# Designing a minibinder against RimM

The target was RimM from Psychrobacter sp., a maturation factor that helps assemble the small ribosomal subunit. The site was a patch of strands with exposed hydrophobic side chains, bordered by loops.

Target sequence: MTKPNADSLMKIGQLKKPYGIKGWLWVFSETEEREAIFSYSPWWMKTATGFKPLTVTQWRRQGTGIVAQFEQVPDRNVAETMNGVSIWIDKDSLPSTEEDEYYWSDLVGLSVINKQDECLGTVKELFETGAHPIMKVVPSQDSIDDEPRMIPWHKQTVDVVDLAAGRMVVDWERDF

The starting binder, a helical protein of 68 residues: GEEERAERDFELVGRNVYAVLRTYRRMGIHLTDEELRLMIREFLRAYGADREPLFRRLVREFREWQAQ

Co-folded model of the target and the binder:
């Protein structure tokens, strides 16, 4: 089992009291937007003997708070031992696009490669739509086809940005 | 003709709007009417197809889709 790098761990929340009998717990989030805590992975719980993994299987809003269920917490008996346990992440394991500040001018011109190793084109421009920025990706000399595409600039669609190599990797299929 | 170009533009822009909206749905992101209209307007501008009849058609199409 790979252990986290203790020098790069940061606290992002805390488990609170159990909710129900099936191992759910209330979660206190220290992230700026509290539900964003669930976009980080993996979680580490701080214990007396070190850091141990904690894997979210589901979560939802409940009343004015949030509750989550974990692979390691099957029932209330286990959940009762975890009240007050702090939740940590390894900053060094985050994708480079999280908390990174990219100027849009640095993104324009990058080659866009999908997870199937297909070149979808080159970033022509970005624009705001109210929710998330969108990249207009236009065909290039090396692209797989001549189709322009609109791809959200979002950490769930952009996997890697490599400015030195002049490319980015996206989770976007050619016929989406 | 003009009708053929309008249909090609609708298909091209609509396919891209759909791809983004279904991706947002999987993320739990729901656009307000203002956000949806802004996105469609920007897509049309980006493809050089920003005409009012096409804009209104796309807004109606995808407002209905997102409500389902």
């Amino acid at each position: 089992m790979t252990k986290p790098n203790a020098d790069s761990l940061m606290k992002i929340g805390q488990l609170k009291k159990p909710y129900g009998i099936k191992g759910w717990l209330w979660v206190f989030s220290e992230t700026e937007e509290r539900e964003a805590i669930f976009s980080y992975s993996p979680w580490w719980m701080k214990t007396a003997t070190g850091f141990k993994p904690l894997t979210v299987t589901q979560w939802r809003r409940q009343g004015t708070g949030i509750v989550a269920q974990f692979e390691q917490v099957p029932d209330r008996n286990v959940a009762e031992t975890m009240n007050g346990v702090s939740i940590w992440i390894d900053k060094d394991s985050l994708p480079s696009t999280e908390e990174d500040e990219y100027y849009w001018s640095d993104l324009v011109g990058l080659s866009v490669i999908n997870k199937q190793d297909e070149c979808l084109g080159t970033v022509k421009e970005l624009f705001e739509t109210g929710a998330h920025p969108i990249m207009k990706v236009v065909p290039s000399q090396d692209s797989i086809d001549d189709e322009p595409r609109m791809i959200p600039w979002h950490k769930q669609t952009v996997d890697v940005v490599d400015l030195a190599a002049g490319r980015m990797v996206v989770d976007w299929e050619r016929d989406f | 003709g003009e009708e053929e170009r309008a249909e090609r533009d609708f298909e091209l822009v609509g396919r891209n709007v759909y791809a983004v909206l279904r991706t947002y749905r999987r993320m739990g992101i729901h656009l307000t009417d203002e956000e949806l209209r802004l996105m469609i307007r920007e897509f049309l501008r980006a493809y050089g197809a920003d005409r009012e009849p096409l804009f209104r058609r796309l807004v109606r199409e995808f407002r209905e889709w997102q409500a389902q």

The binder's first helix lay across the target's Met150, Pro152, Trp172 and Phe176, while its second covered Phe127, Thr129, Ile134 and Lys136. All structures and binding outcomes here were computed, and none was measured. Each candidate was made from, and compared with, the parent, meaning the best design so far.

## The first helix and its neighbours

Y24G ranked far worse than the parent. The binder's Tyr24 had rested against the target's Pro152, and glycine kept no lasting contact. Losing that ring probably left a gap, and glycine also tends to destabilize helices.

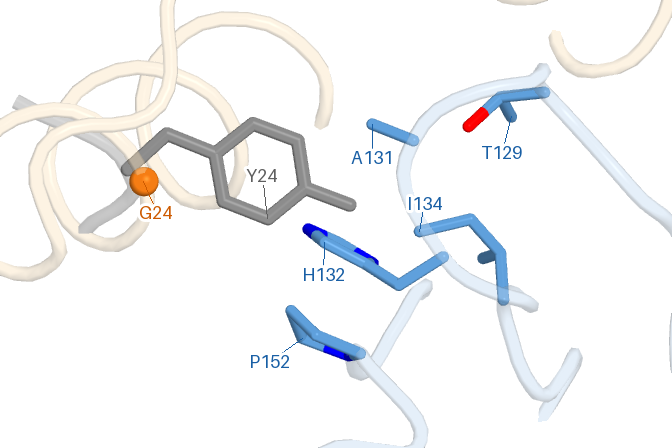
Y24G near target Pro152, His132 and Ile134, with the old side chain gray, the new residue orange and target residues blue. Here and below, any dashes link polar atoms that lie close in one sampled model; the description keeps to bonds found in a majority of the models.

M27F was predicted to be neutral. Phenylalanine met the target's His154 and Gln156 just as methionine had, so this spot apparently had room for a ring without rewarding one.

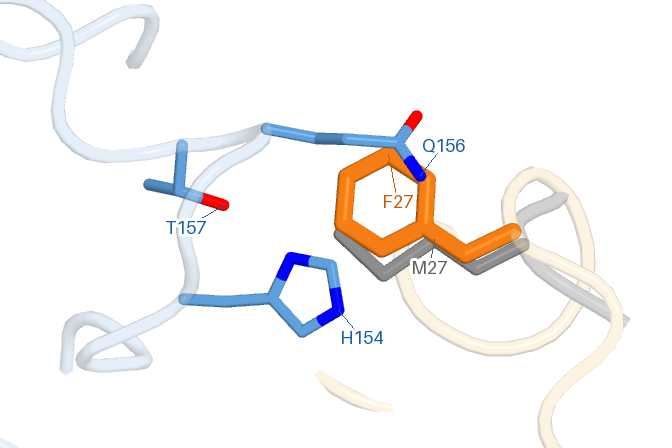
M27F beside target His154, Gln156 and Thr157.

E42K with A46V, on the second helix, probably made a poorer predicted binder. Lys42 kept glutamate's contact with the target's Phe127 and added a hydrogen bond to the backbone of Glu128. Val46 touched more of the target than alanine, but lost the backbone hydrogen bond to its Lys136. The salt bridge from binder Arg45 to target Glu125 also disappeared.

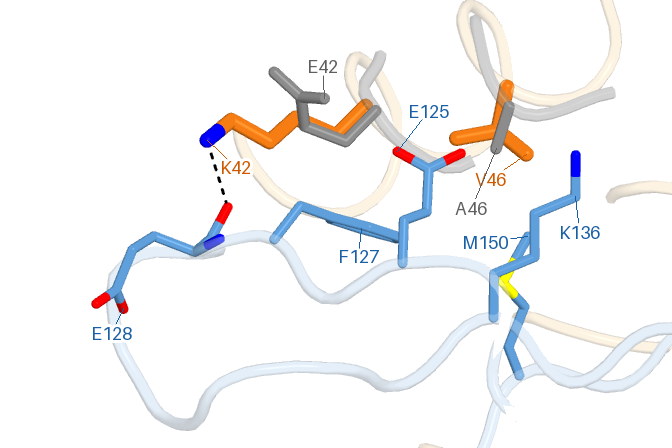
E42K and A46V among target Glu125, Phe127, Glu128, Lys136 and Met150.

R26S was predicted to be tolerated, with no real change in rank. The binder's Arg26 had only grazed the target's Phe176, and serine made no persistent contact. Binder Arg22 also let go of Phe176, and the Arg45 bridge was again absent, suggesting that these peripheral contacts mattered little.

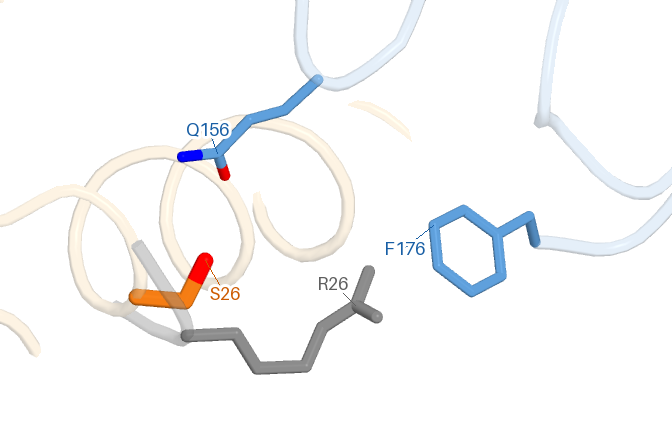
R26S near target Gln156 and Phe176.

## The second helix and the strands beside it

E42K with P53A ranked better and became the parent. Lys42 again lay against the target's Phe127 and Glu128 and bonded to the latter's backbone, and a positive charge plausibly suited that acidic neighbourhood. Position 53, in the binder's third helix, stayed clear of the target, though replacing proline may have steadied the helix. Neither edit was tested alone, but the contrast with the earlier pairing cast suspicion on Val46.

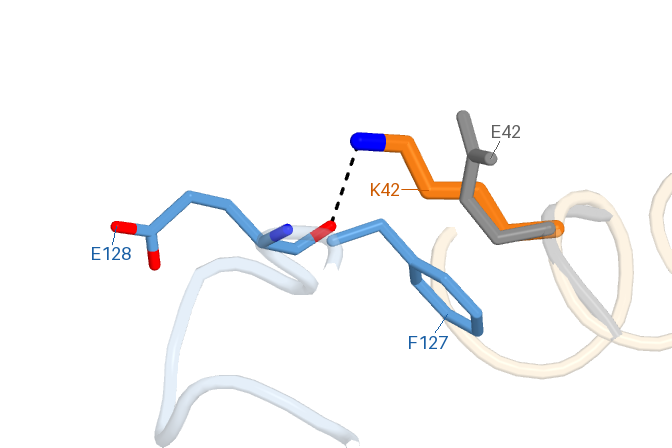
E42K beside target Phe127 and Glu128.

L38W was predicted to be deleterious. Tryptophan touched the target's Thr129 as leucine had, but binder Glu35 lost its hold on Gly130 and Ala131, and Lys42 lost its hydrogen bond. The bulky ring may have pushed the helix away from this target loop.

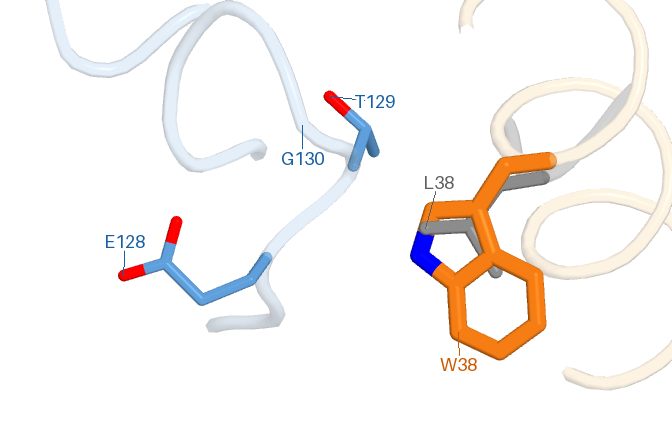
L38W against target Glu128, Thr129 and Gly130.

N16V with I29H, in the first helix and the loop after it, ranked far worse. The binder's Asn16 had hydrogen-bonded to the backbone of target Met150, which a valine side chain cannot do, while Ile29 had only brushed the target's His132 and His154. The candidate could not be placed reliably on the target, so its contacts were unknown and the blame could not be divided.

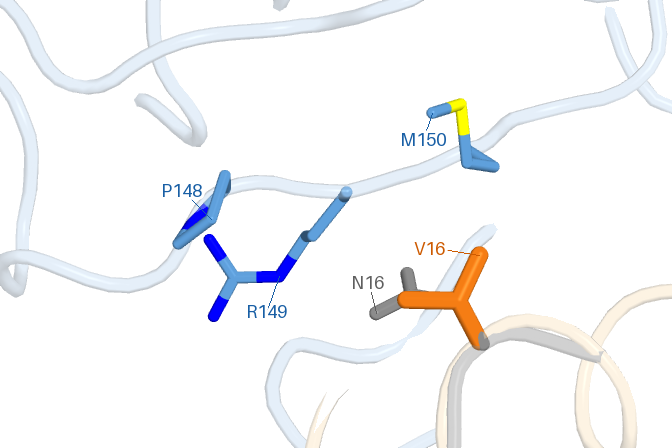
N16V, superimposed on the parent's pose, near target Pro148, Arg149 and Met150.

K42L gave a poorer predicted binder. Leucine touched the target's Thr129 but gave up lysine's contacts with Phe127 and Glu128, including the hydrogen bond. A purely hydrophobic side chain seemed insufficient here.

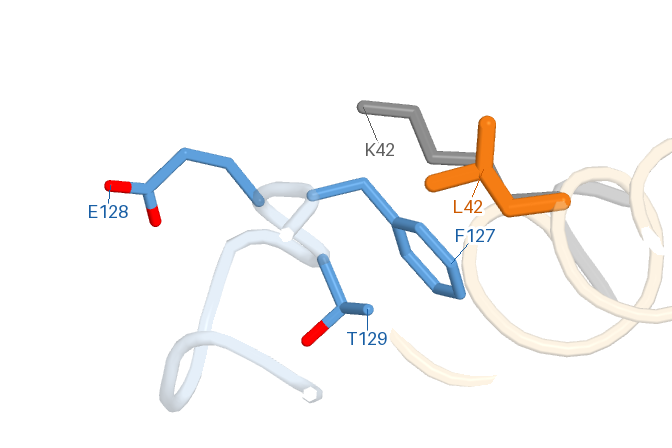
K42L near target Phe127, Glu128 and Thr129.

Y47L was predicted to be beneficial and was carried forward into the new parent. Tyrosine had touched the target's Lys136, Pro148 and Met150, whereas leucine kept only the two hydrophobic partners. A compact aliphatic side chain may have fitted them better, although the contacts alone did not explain the gain.

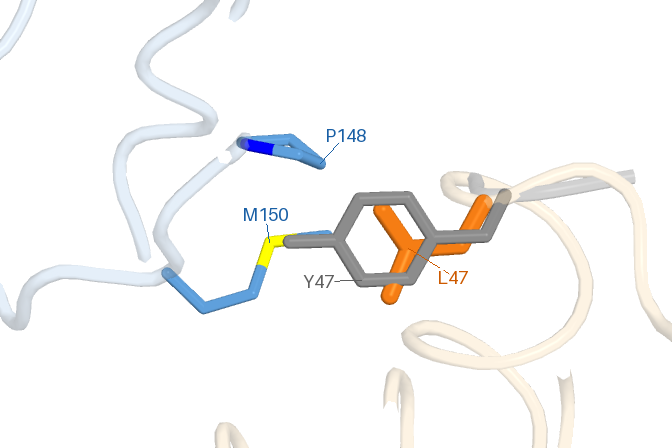
Y47L beside target Pro148 and Met150, with the old binder superimposed on the new pose.

E34D with E35D ranked about level with the parent. Binder position 34 had no lasting contact in either form, and Asp35 still touched the target's Gly130. Both edits kept the negative charge, and the shorter reach seemed unimportant.

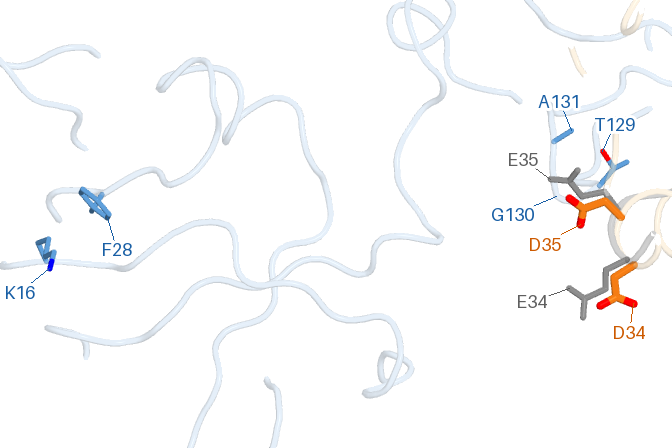
E34D and E35D with target Lys16, Phe28, Thr129, Gly130 and Ala131.

K42N was predicted to be damaging. Asparagine still touched the target's Phe127 and bonded to the Glu128 backbone, but no longer nestled against that residue. The hydrogen bond was apparently not enough, and lysine's length or charge probably contributed too.

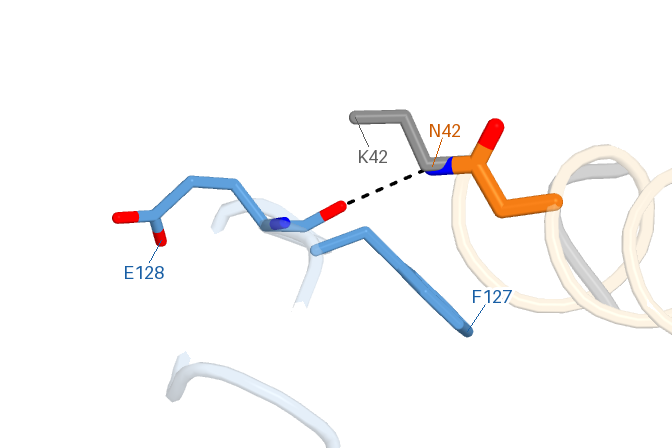
K42N beside target Phe127 and Glu128.

## Around the target's Met150

N16M with V20I ranked worse. Met16 lay against the target's Pro148 and Met150 but lost asparagine's backbone hydrogen bond, and binder Leu12 slipped off Pro148. Ile20 kept valine's partners, the target's Ile134, Met150 and Pro152. The missing bond was a plausible cause, though crowding by isoleucine remained possible.

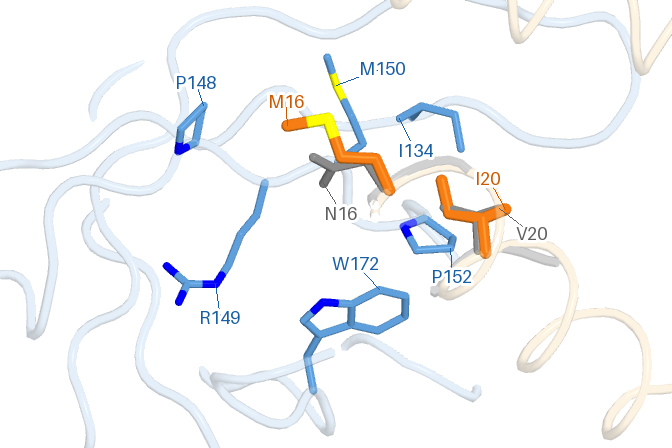
N16M and V20I among target Ile134, Pro148, Met150, Pro152 and Trp172.

N16F with A46S was also a poorer predicted binder. Phe16 spread over the target's Pro148, Arg149 and Met150 without the hydrogen bond, while binder Leu12 and Leu47 both lost Pro148. Ser46 traded alanine's contact with target Phe127 for hydrogen bonds to Glu125 and Lys136. Those new bonds evidently did not make up for what the pair lost.

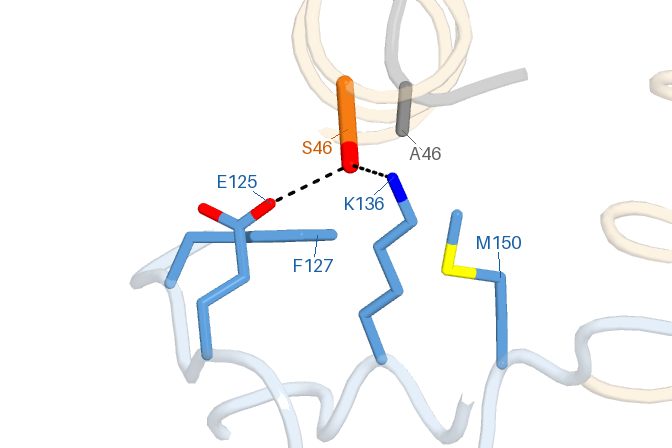
A46S among target Glu125, Phe127, Lys136 and Met150.

M27V with E35R, at the rim of the site, ranked far worse. Val27 still touched the target's Gln156 and Arg35 its Gly130, while binder Tyr24 shifted from His132 to Ala131 and Val20 left Met150. These modest changes hardly explained so large a drop. Valine's poor fit in helices or the reversed charge might have been responsible.

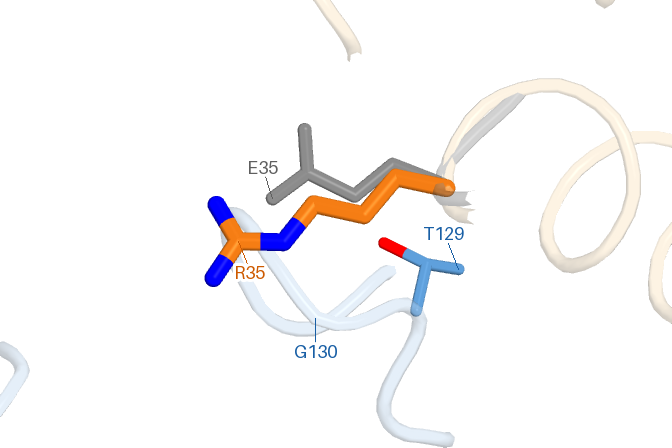
E35R near target Thr129 and Gly130, with the old binder superimposed on the new pose.

L47D was predicted to be deleterious. Aspartate formed a salt bridge with the target's Lys136 but abandoned Pro148 and Met150. Covering that hydrophobic surface seemed to be worth more than pairing the charges.

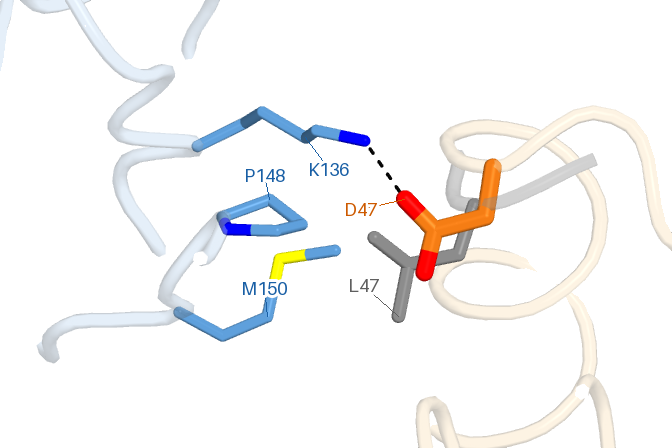
L47D among target Lys136, Pro148 and Met150.

H30R with L47F ranked worse. Position 30, in a binder loop, stayed away from the target, and Phe47 kept leucine's contacts with target Pro148 and Met150. The result agreed with the earlier preference for leucine over an aromatic ring, although Arg30 could have contributed.

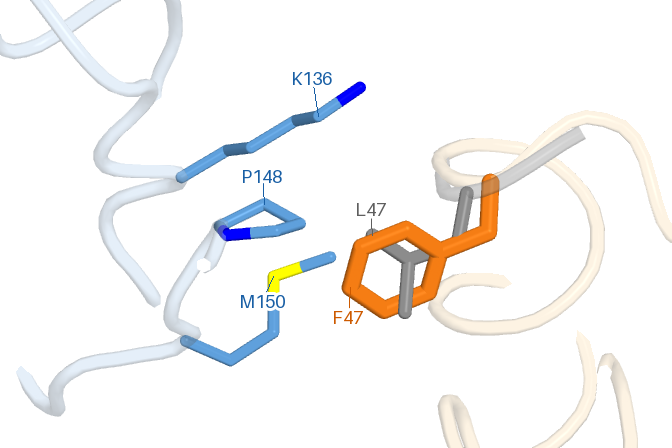
L47F among target Lys136, Pro148 and Met150.

F43L made a poorer predicted binder. The binder's Phe43 had spanned the target's Phe127, Ile134 and Met150, and leucine no longer reached Ile134. The smaller side chain probably left this hollow underfilled.

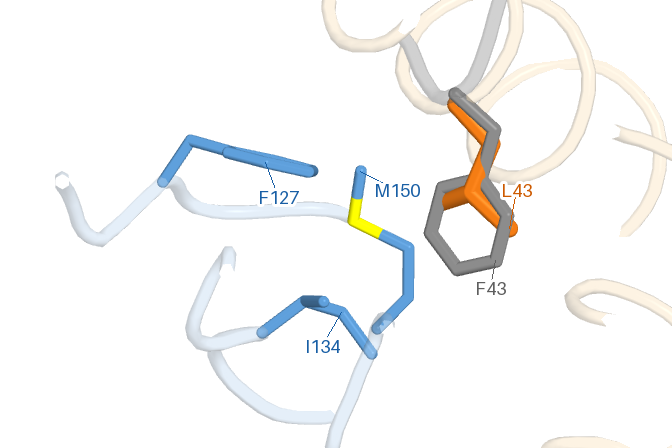
F43L against target Phe127, Ile134 and Met150.

N16Q with F43M was predicted to be neutral, so the parent stayed. Gln16 kept the bond to the target's Met150 backbone and added others to Glu147 and the Pro148 backbone. Met43 retained target Met150 but lost Phe127 and Ile134. A gain at one position may have offset a loss at the other, but neither edit was tested alone.

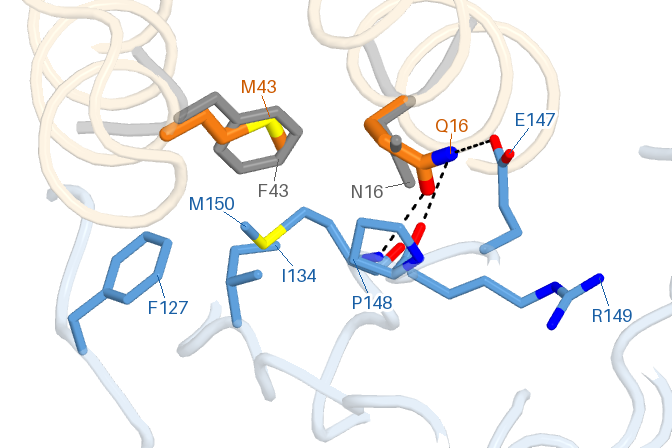
N16Q and F43M among target Phe127, Ile134, Glu147, Pro148, Arg149 and Met150.

## The whole interface

The best design carried E42K, Y47L and P53A. It ranked far better than the start, and its interface was predicted with confidence.

Final sequence: GEEERAERDFELVGRNVYAVLRTYRRMGIHLTDEELRLMIRKFLRALGADREALFRRLVREFREWQAQ

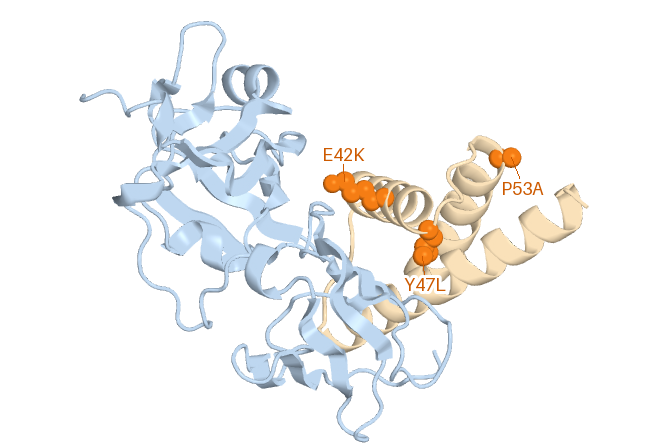
The final complex, with the target pale blue, the binder pale orange and the side chains that differ from the start as orange spheres.

The predictions favored a binder that covered the target's hydrophobic strands with well-fitted side chains: phenylalanine at 43 across Phe127, Ile134 and Met150, leucine at 47 against Pro148 and Met150, and tyrosine at 24 over Pro152. Around these, they favored lysine at 42 beside the target's Glu128 and leucine at 38 against its Thr129. Evidence from paired edits also pointed to alanine at 46 and to an amide at 16 that could bond to the target's Met150 backbone.

Binder positions 26 and 34 looked forgiving, and 27 accepted a ring. The predictions argued against stripping the side chain at 24, shrinking 43, enlarging 38, putting leucine or asparagine at 42, or placing an acid or a ring at 47. Hydrophobic replacements at 16 and the pairing of Val27 with Arg35 were also disfavored. Throughout, a new contact or salt bridge did not by itself improve predicted binding.